User: The target is a MarR family DNA-binding transcriptional regulator from Hyphomicrobiales: MKKKASVDPNYCNNTVLRQATRRMGQLYDSIIAPSGLRATQLGLLTHVVSLGEPTMRELAEDMVMDQSALGHTLKPLERSGYLELIVDPQDRRARRIRLTQAGTRKFEDTLVLWKTAQDSFEAAFGAEKAAELRAVLTFLASDDFELAFNAPTPSAPGD

The starting minibinder is: SYREALERFKRALRSGKGVREAFEEAADYARERGISRKALAAYILLVTHPNEEIGRELNEILR

Predicted complex (target, then binder):
Amino acid sequence: MKKKASVDPNYCNNTVLRQATRRMGQLYDSIIAPSGLRATQLGLLTHVVSLGEPTMRELAEDMVMDQSALGHTLKPLERSGYLELIVDPQDRRARRIRLTQAGTRKFEDTLVLWKTAQDSFEAAFGAEKAAELRAVLTFLASDDFELAFNAPTPSAPGD
Amino acid sequence: SYREALERFKRALRSGKGVREAFEEAADYARERGISRKALAAYILLVTHPNEEIGRELNEILR
């Protein structure tokens, strides 16, 4: 095993996480591809289904995305006929997002492919380690971590 | 809907039913709404942290 020739900035937590995210996306996308969706699109559909016709704001918060980025992700799915914006019955100036009938069928097909990708991941990584990884990543995405990260450095009077 | 089917699954488990029985009740509800058994099982796995027994039963449905 030789690694001497490369510079590896793997000390940066953000860099390592982004590298892992790109690799995981490529691997899941390759398995999900027969559905015609990418893994990020399945994720978006899953959040819409689970929230029950969310507003744009509710969906963005749930996915830890700003609304501009979410809008760009939504547009291809809307153009393909998988999502639609409906008038909020409680507020006529607001829109809610739901799957169309075609979107629901697409989501169903893609879920089966997702299961294959998940099985491959856990077979390679280990089911217990996968659960630990999910717990860590969930914490990093949480409001609690954001608050801790942004907290002022305490000025200790006596060190 | 998937959300409502999941709630029925959870409710049946809380009432003391076994995992398979709870799933079949939720799957009956979901079938009437166009959701297949496999899709429901995959959805539950995707959005929950199932214990070992639930994971085993749902994985068998997905075989």

How does it sit on the target?

Expert: The structures and all binding effects here are computed predictions, not measurements. The binder leans mainly on its third helix: A39 meets target E108, A42 meets L111, L45 lies against W114 and K115, and L46 against T46 and W114. Binder Y43 covers target V49 and F107 and hydrogen-bonds to S50.

Around this, binder Y2 touches target V49, F107 and L111, H49 touches R134, and L62 touches K115. Binder S36 and N59 hydrogen-bond to target E108 and K115, respectively. Each round edits the template, the best binder so far.

User: What does A42G/L62H do?

Expert: It is predicted to diminish binding greatly. No reliable complex emerges, so the new contacts are unknown. Glycine removes the methyl facing target L111 and may loosen the helix, while histidine puts a polar ring by target K115. Either could be responsible.

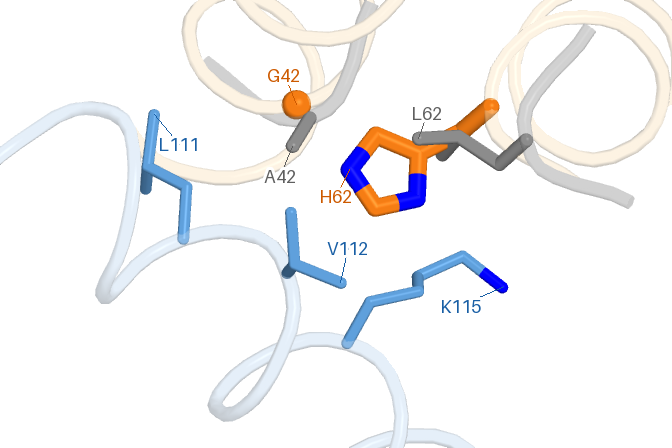
A42G/L62H near target L111, V112 and K115, with old side chains gray, new ones orange and target residues blue. Only one of the repeated predictions is pictured each time, with dashes for its possible hydrogen bonds; only those that persist from model to model count as bonds in the text.

User: And A42L?

Expert: It is predicted to boost binding greatly and becomes the template. Alanine reaches only target L111, whereas leucine also reaches V112 and K115, probably burying more nonpolar surface. Binder Y2 also shifts from target L111 to hydrogen-bond with E108, and binder S36 loses a hydrogen bond there.

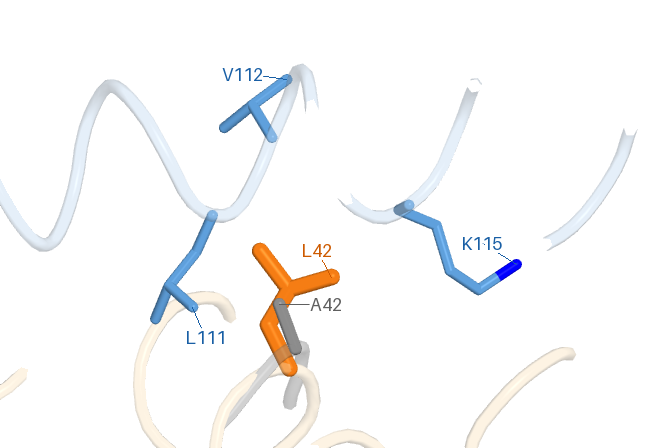
A42L beside target L111, V112 and K115.

User: What about L46M/N59Y?

Expert: The pair is predicted to be strongly deleterious. Methionine keeps target T46 and W114 and adds the target's L42 and L111. Tyrosine, however, replaces the hydrogen bond to target K115 with packing, and binder L45 loses that lysine. Disruption around K115 is a plausible cause.

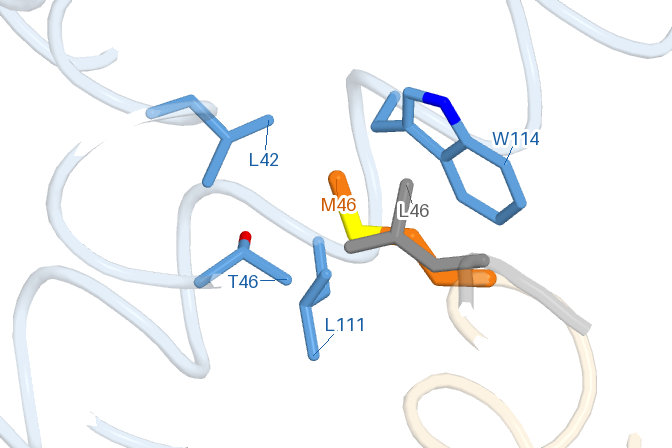
L46M among target L42, T46, L111 and W114.

User: How does A39S/Y43F fare?

Expert: It is predicted to be beneficial, and both edits enter the template. Serine still rests on target E108. Phenylalanine keeps target V49 and F107 and lies against S50 without the hydrogen bond, suggesting that the hydroxyl is dispensable. Binder R3 also gains target S50 and L51. Neither edit can be credited alone.

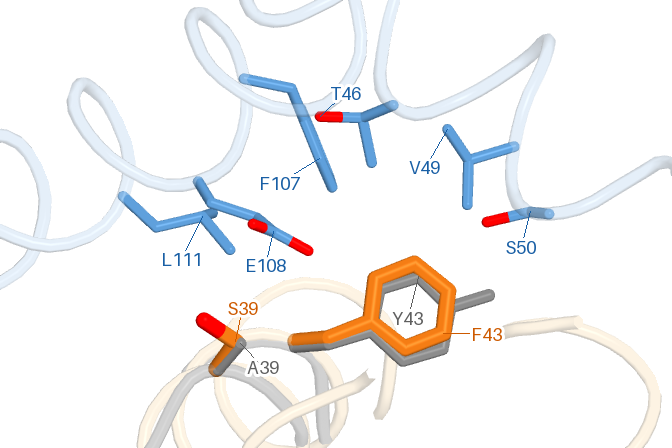
A39S/Y43F with target V49, S50, F107 and E108.

User: What happens with L42R/F43N?

Expert: It is far inferior by the score, with no dependable placement on the target. Charged and polar groups replace the side chains covering target L111, V112, V49 and F107, and probably suit that greasy surface poorly.

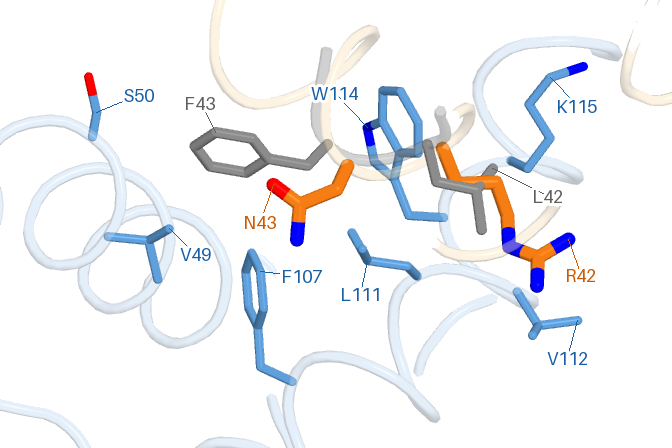
L42R/F43N near target V49, F107, L111 and V112.

User: And L42H/L45Y?

Expert: This is predicted to be very harmful. Histidine still meets target L111, V112 and K115, and tyrosine W114 and K115, so the contacts do not explain it. Rigid, more polar rings may fit less well than leucines.

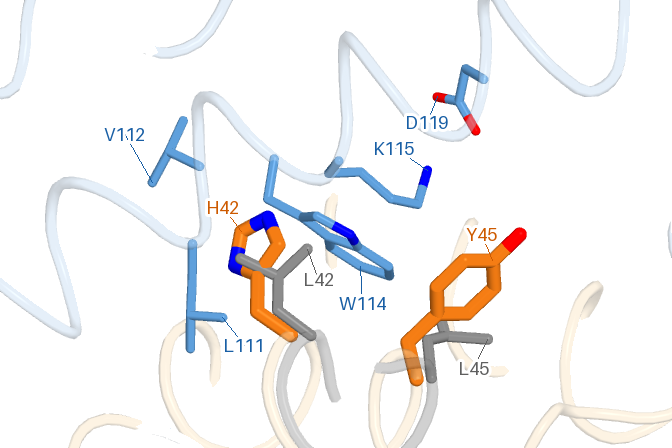
L42H/L45Y against target L111, V112, W114 and K115.

User: What does L42M/L46F give?

Expert: It is predicted to be neutral, so the template stays. Methionine keeps leucine's partners, and phenylalanine adds target L42 and G43 to T46 and W114. Binder F43 gains target T46, while binder S39 loses E108. Both sites seem to tolerate these nonpolar replacements, though opposing effects could cancel.

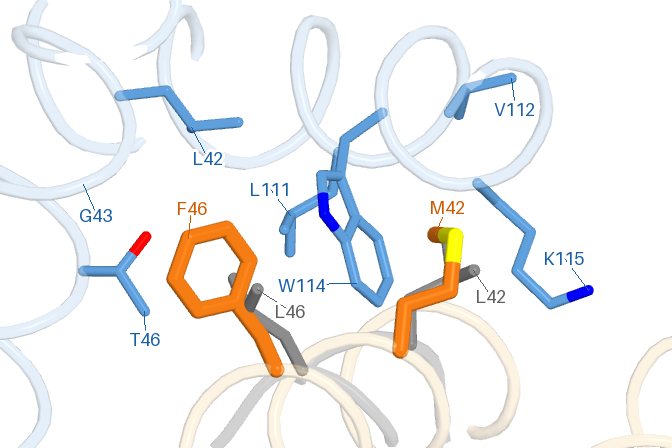
L42M/L46F with target L42, G43, T46, L111 and W114.

User: How about L42D/L46M?

Expert: It is predicted to diminish binding sharply. Aspartate loses target V112 and puts a charge beside L111, probably at a high cost in shed water. Methionine adds target L42. Elsewhere, binder S39 loses target E108, and binder E52 approaches the similarly charged target E128.

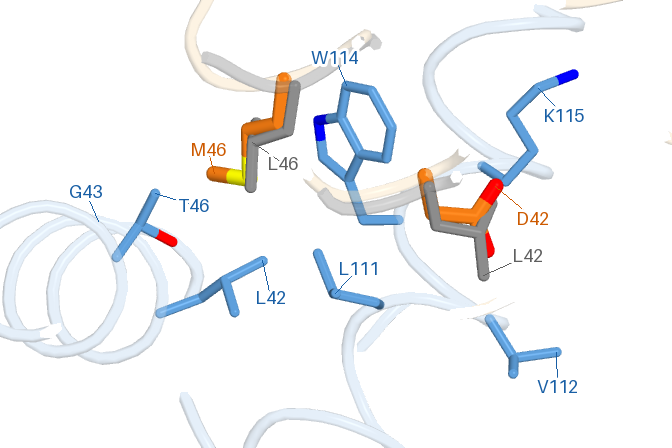
L42D/L46M near target L42, T46, L111, V112 and K115.

User: What does R3N change?

Expert: It is predicted to be harmless but no improvement, and is not kept. This first-helix position retains target S50 and loses L51, so the L51 contact appears to matter little.

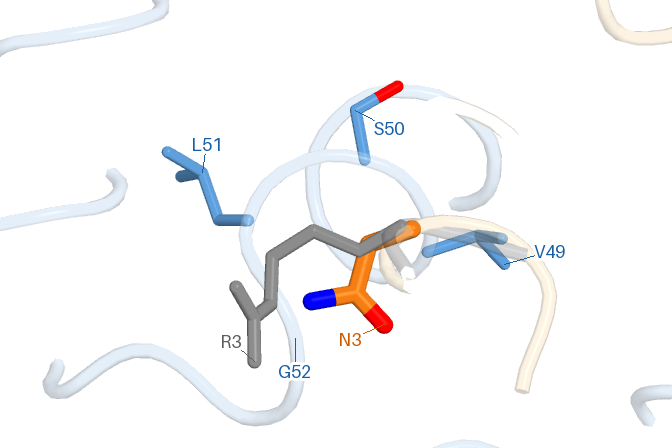
R3N beside target S50 and L51.

User: And R3P/G55R?

Expert: It is superior by the score and becomes the template. Proline keeps target S50 and drops L51. Position 55, in the fourth helix, previously has no stable partner and now brings a positive charge near target R134. These contacts do not explain the gain. Proline may suit the start of a helix, but neither edit is isolated.

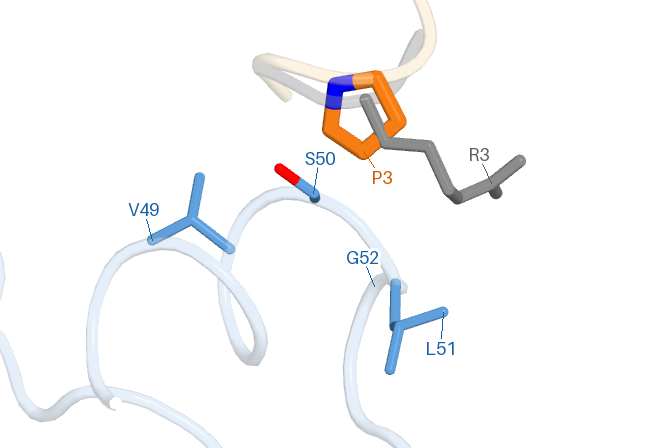
R3P alongside target V49, S50, L51 and G52.

User: What about L42A?

Expert: It is predicted to be strongly deleterious. Alanine holds target L111 but gives up V112 and K115. This mirrors the A42L round and supports the idea that leucine's reach matters.

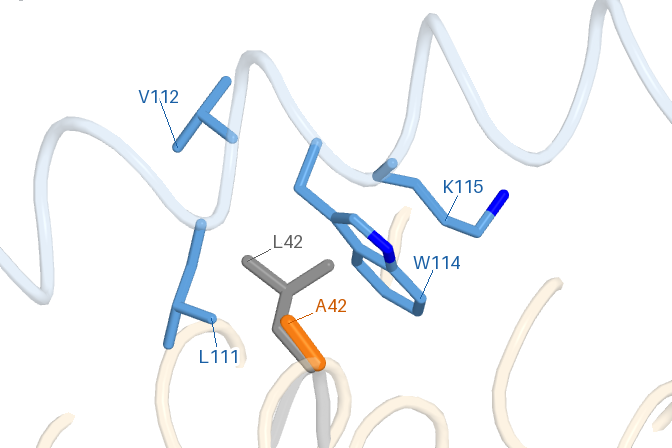
L42A facing target L111, V112 and K115.

User: How does L45F/T48I do?

Expert: It is inferior by the score. Phenylalanine keeps target W114 and K115, and loop position 48 has no lasting target contact either way. Binder L46 gains target F107 and L111, and binder R55 forms a salt bridge with target E122, so the contacts leave the decline unexplained.

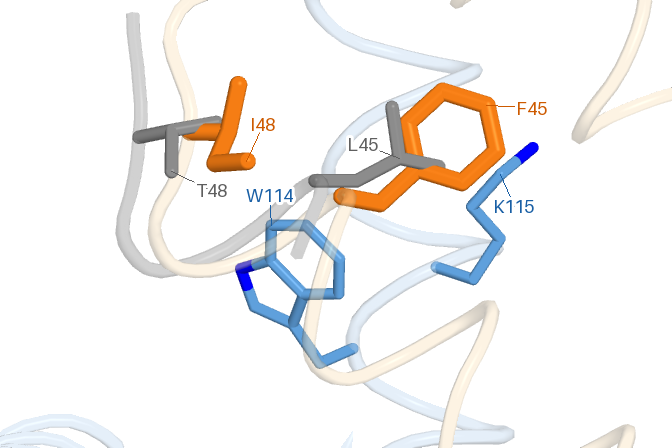
L45F/T48I with target W114 and K115.

User: And L46M alone?

Expert: It is predicted to be neutral, and the template keeps leucine. Methionine adds target L42 and L111 to T46 and W114 without benefit. This points to N59Y and L42D as the likelier causes of the earlier losses, although the templates differ.

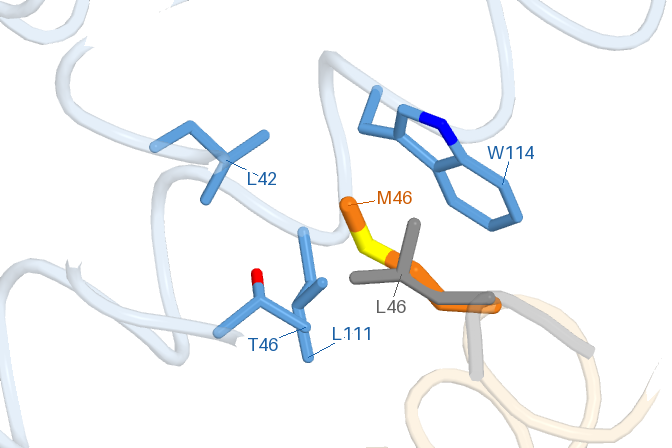
L46M against target L42, T46, L111 and W114.

User: What comes of P3E/S39R?

Expert: It is predicted to be very harmful. Glutamate adds target G52 to S50, arginine adds a salt bridge to its contact with target E108, and binder H49 gains target T138. Nothing there accounts for the loss, and a new salt bridge evidently guarantees no improvement.

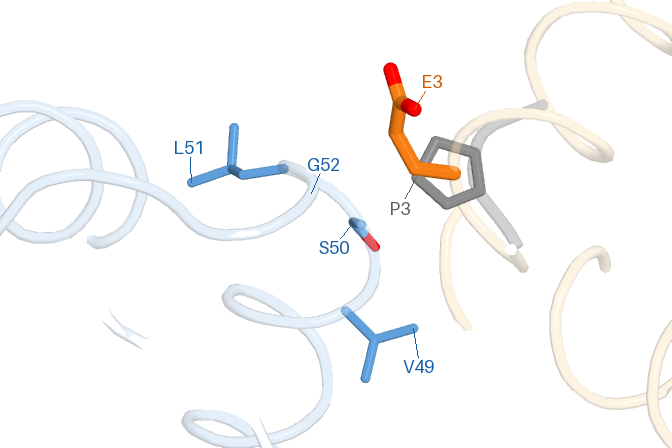
P3E near target S50 and G52.

User: What about L42F?

Expert: It is predicted to diminish binding. The ring meets target L111, V112 and K115, as leucine does, while binder L46 gains target F107 and binder R55 moves away from target R134. With the same partners at 42, the ring's bulk or shape may be the problem.

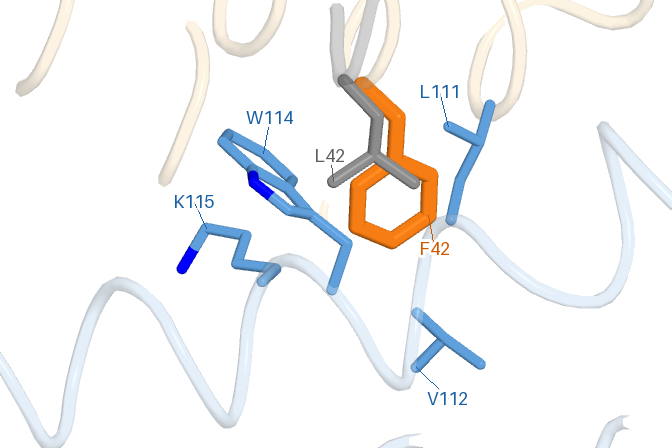
L42F beside target L111, V112 and K115.

User: And F43R?

Expert: It is far inferior by the score, and the binder's position becomes uncertain. The ring covering target V49, S50 and F107 gives way to a flexible, charged chain, which suggests that this patch needs a nonpolar partner.

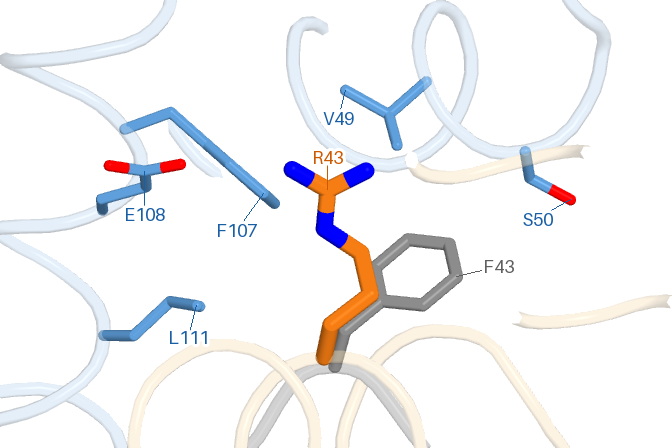
F43R near target V49, S50 and F107.

User: What does L45G/H49Q do?

Expert: It is predicted to be severely deleterious. Glycine loses target K115 and only grazes W114, and it may also weaken the helix. Where histidine rests against target R134, glutamine merely brushes R134 and T138. Both losses could contribute.

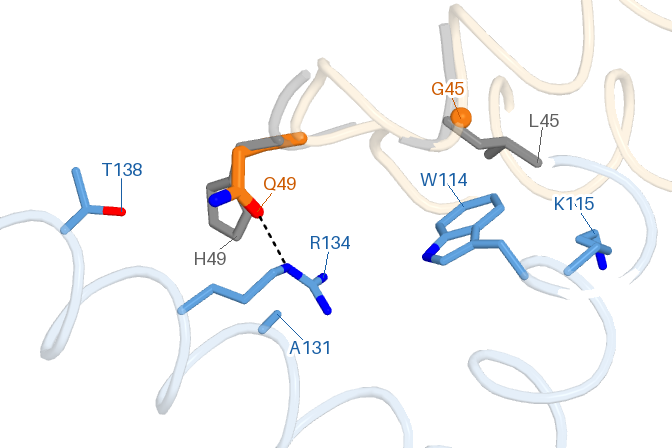
L45G/H49Q with target W114, K115, R134 and T138.

User: Which design is best overall?

Expert: The template carrying R3P/A39S/A42L/Y43F/G55R, which is far superior to the start by the score and has a confidently predicted interface: SYPEALERFKRALRSGKGVREAFEEAADYARERGISRKSLALFILLVTHPNEEIRRELNEILR

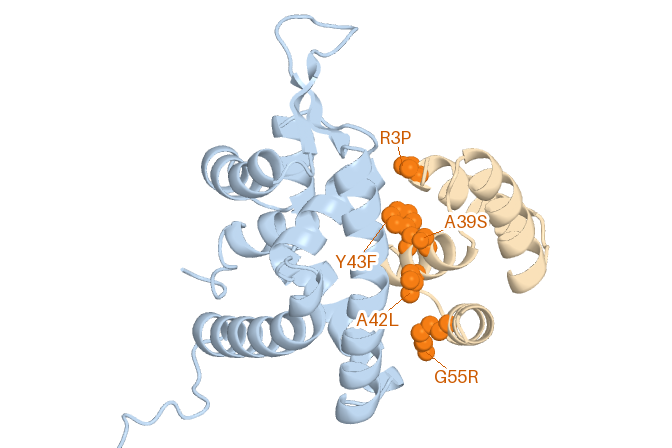
The final complex, with the target pale blue, the binder pale orange and side chains that differ from the start as orange spheres.

User: What does this target want from a binder?

Expert: The predictions favor a nonpolar helix face built from binder positions 42, 43, 45 and 46. The clearest preference is for leucine at 42, spanning target L111, V112 and K115. Methionine appears tolerable there, while phenylalanine does worse and alanine far worse. Phenylalanine at 43 suits target V49 and F107, and leucine or methionine at 46 suits target T46 and W114. Leucine at 45 is favored against target W114 and K115, though that evidence comes only from paired edits.

At the rim, the best design has Y2 and S39 on target E108, P3 on target S50, H49 on target R134, and N59 hydrogen-bonded to target K115.

The predictions disfavor charged or polar side chains and glycine on the central face. They also give no reason to add bulk just to touch more of the target, since fit appears to matter more.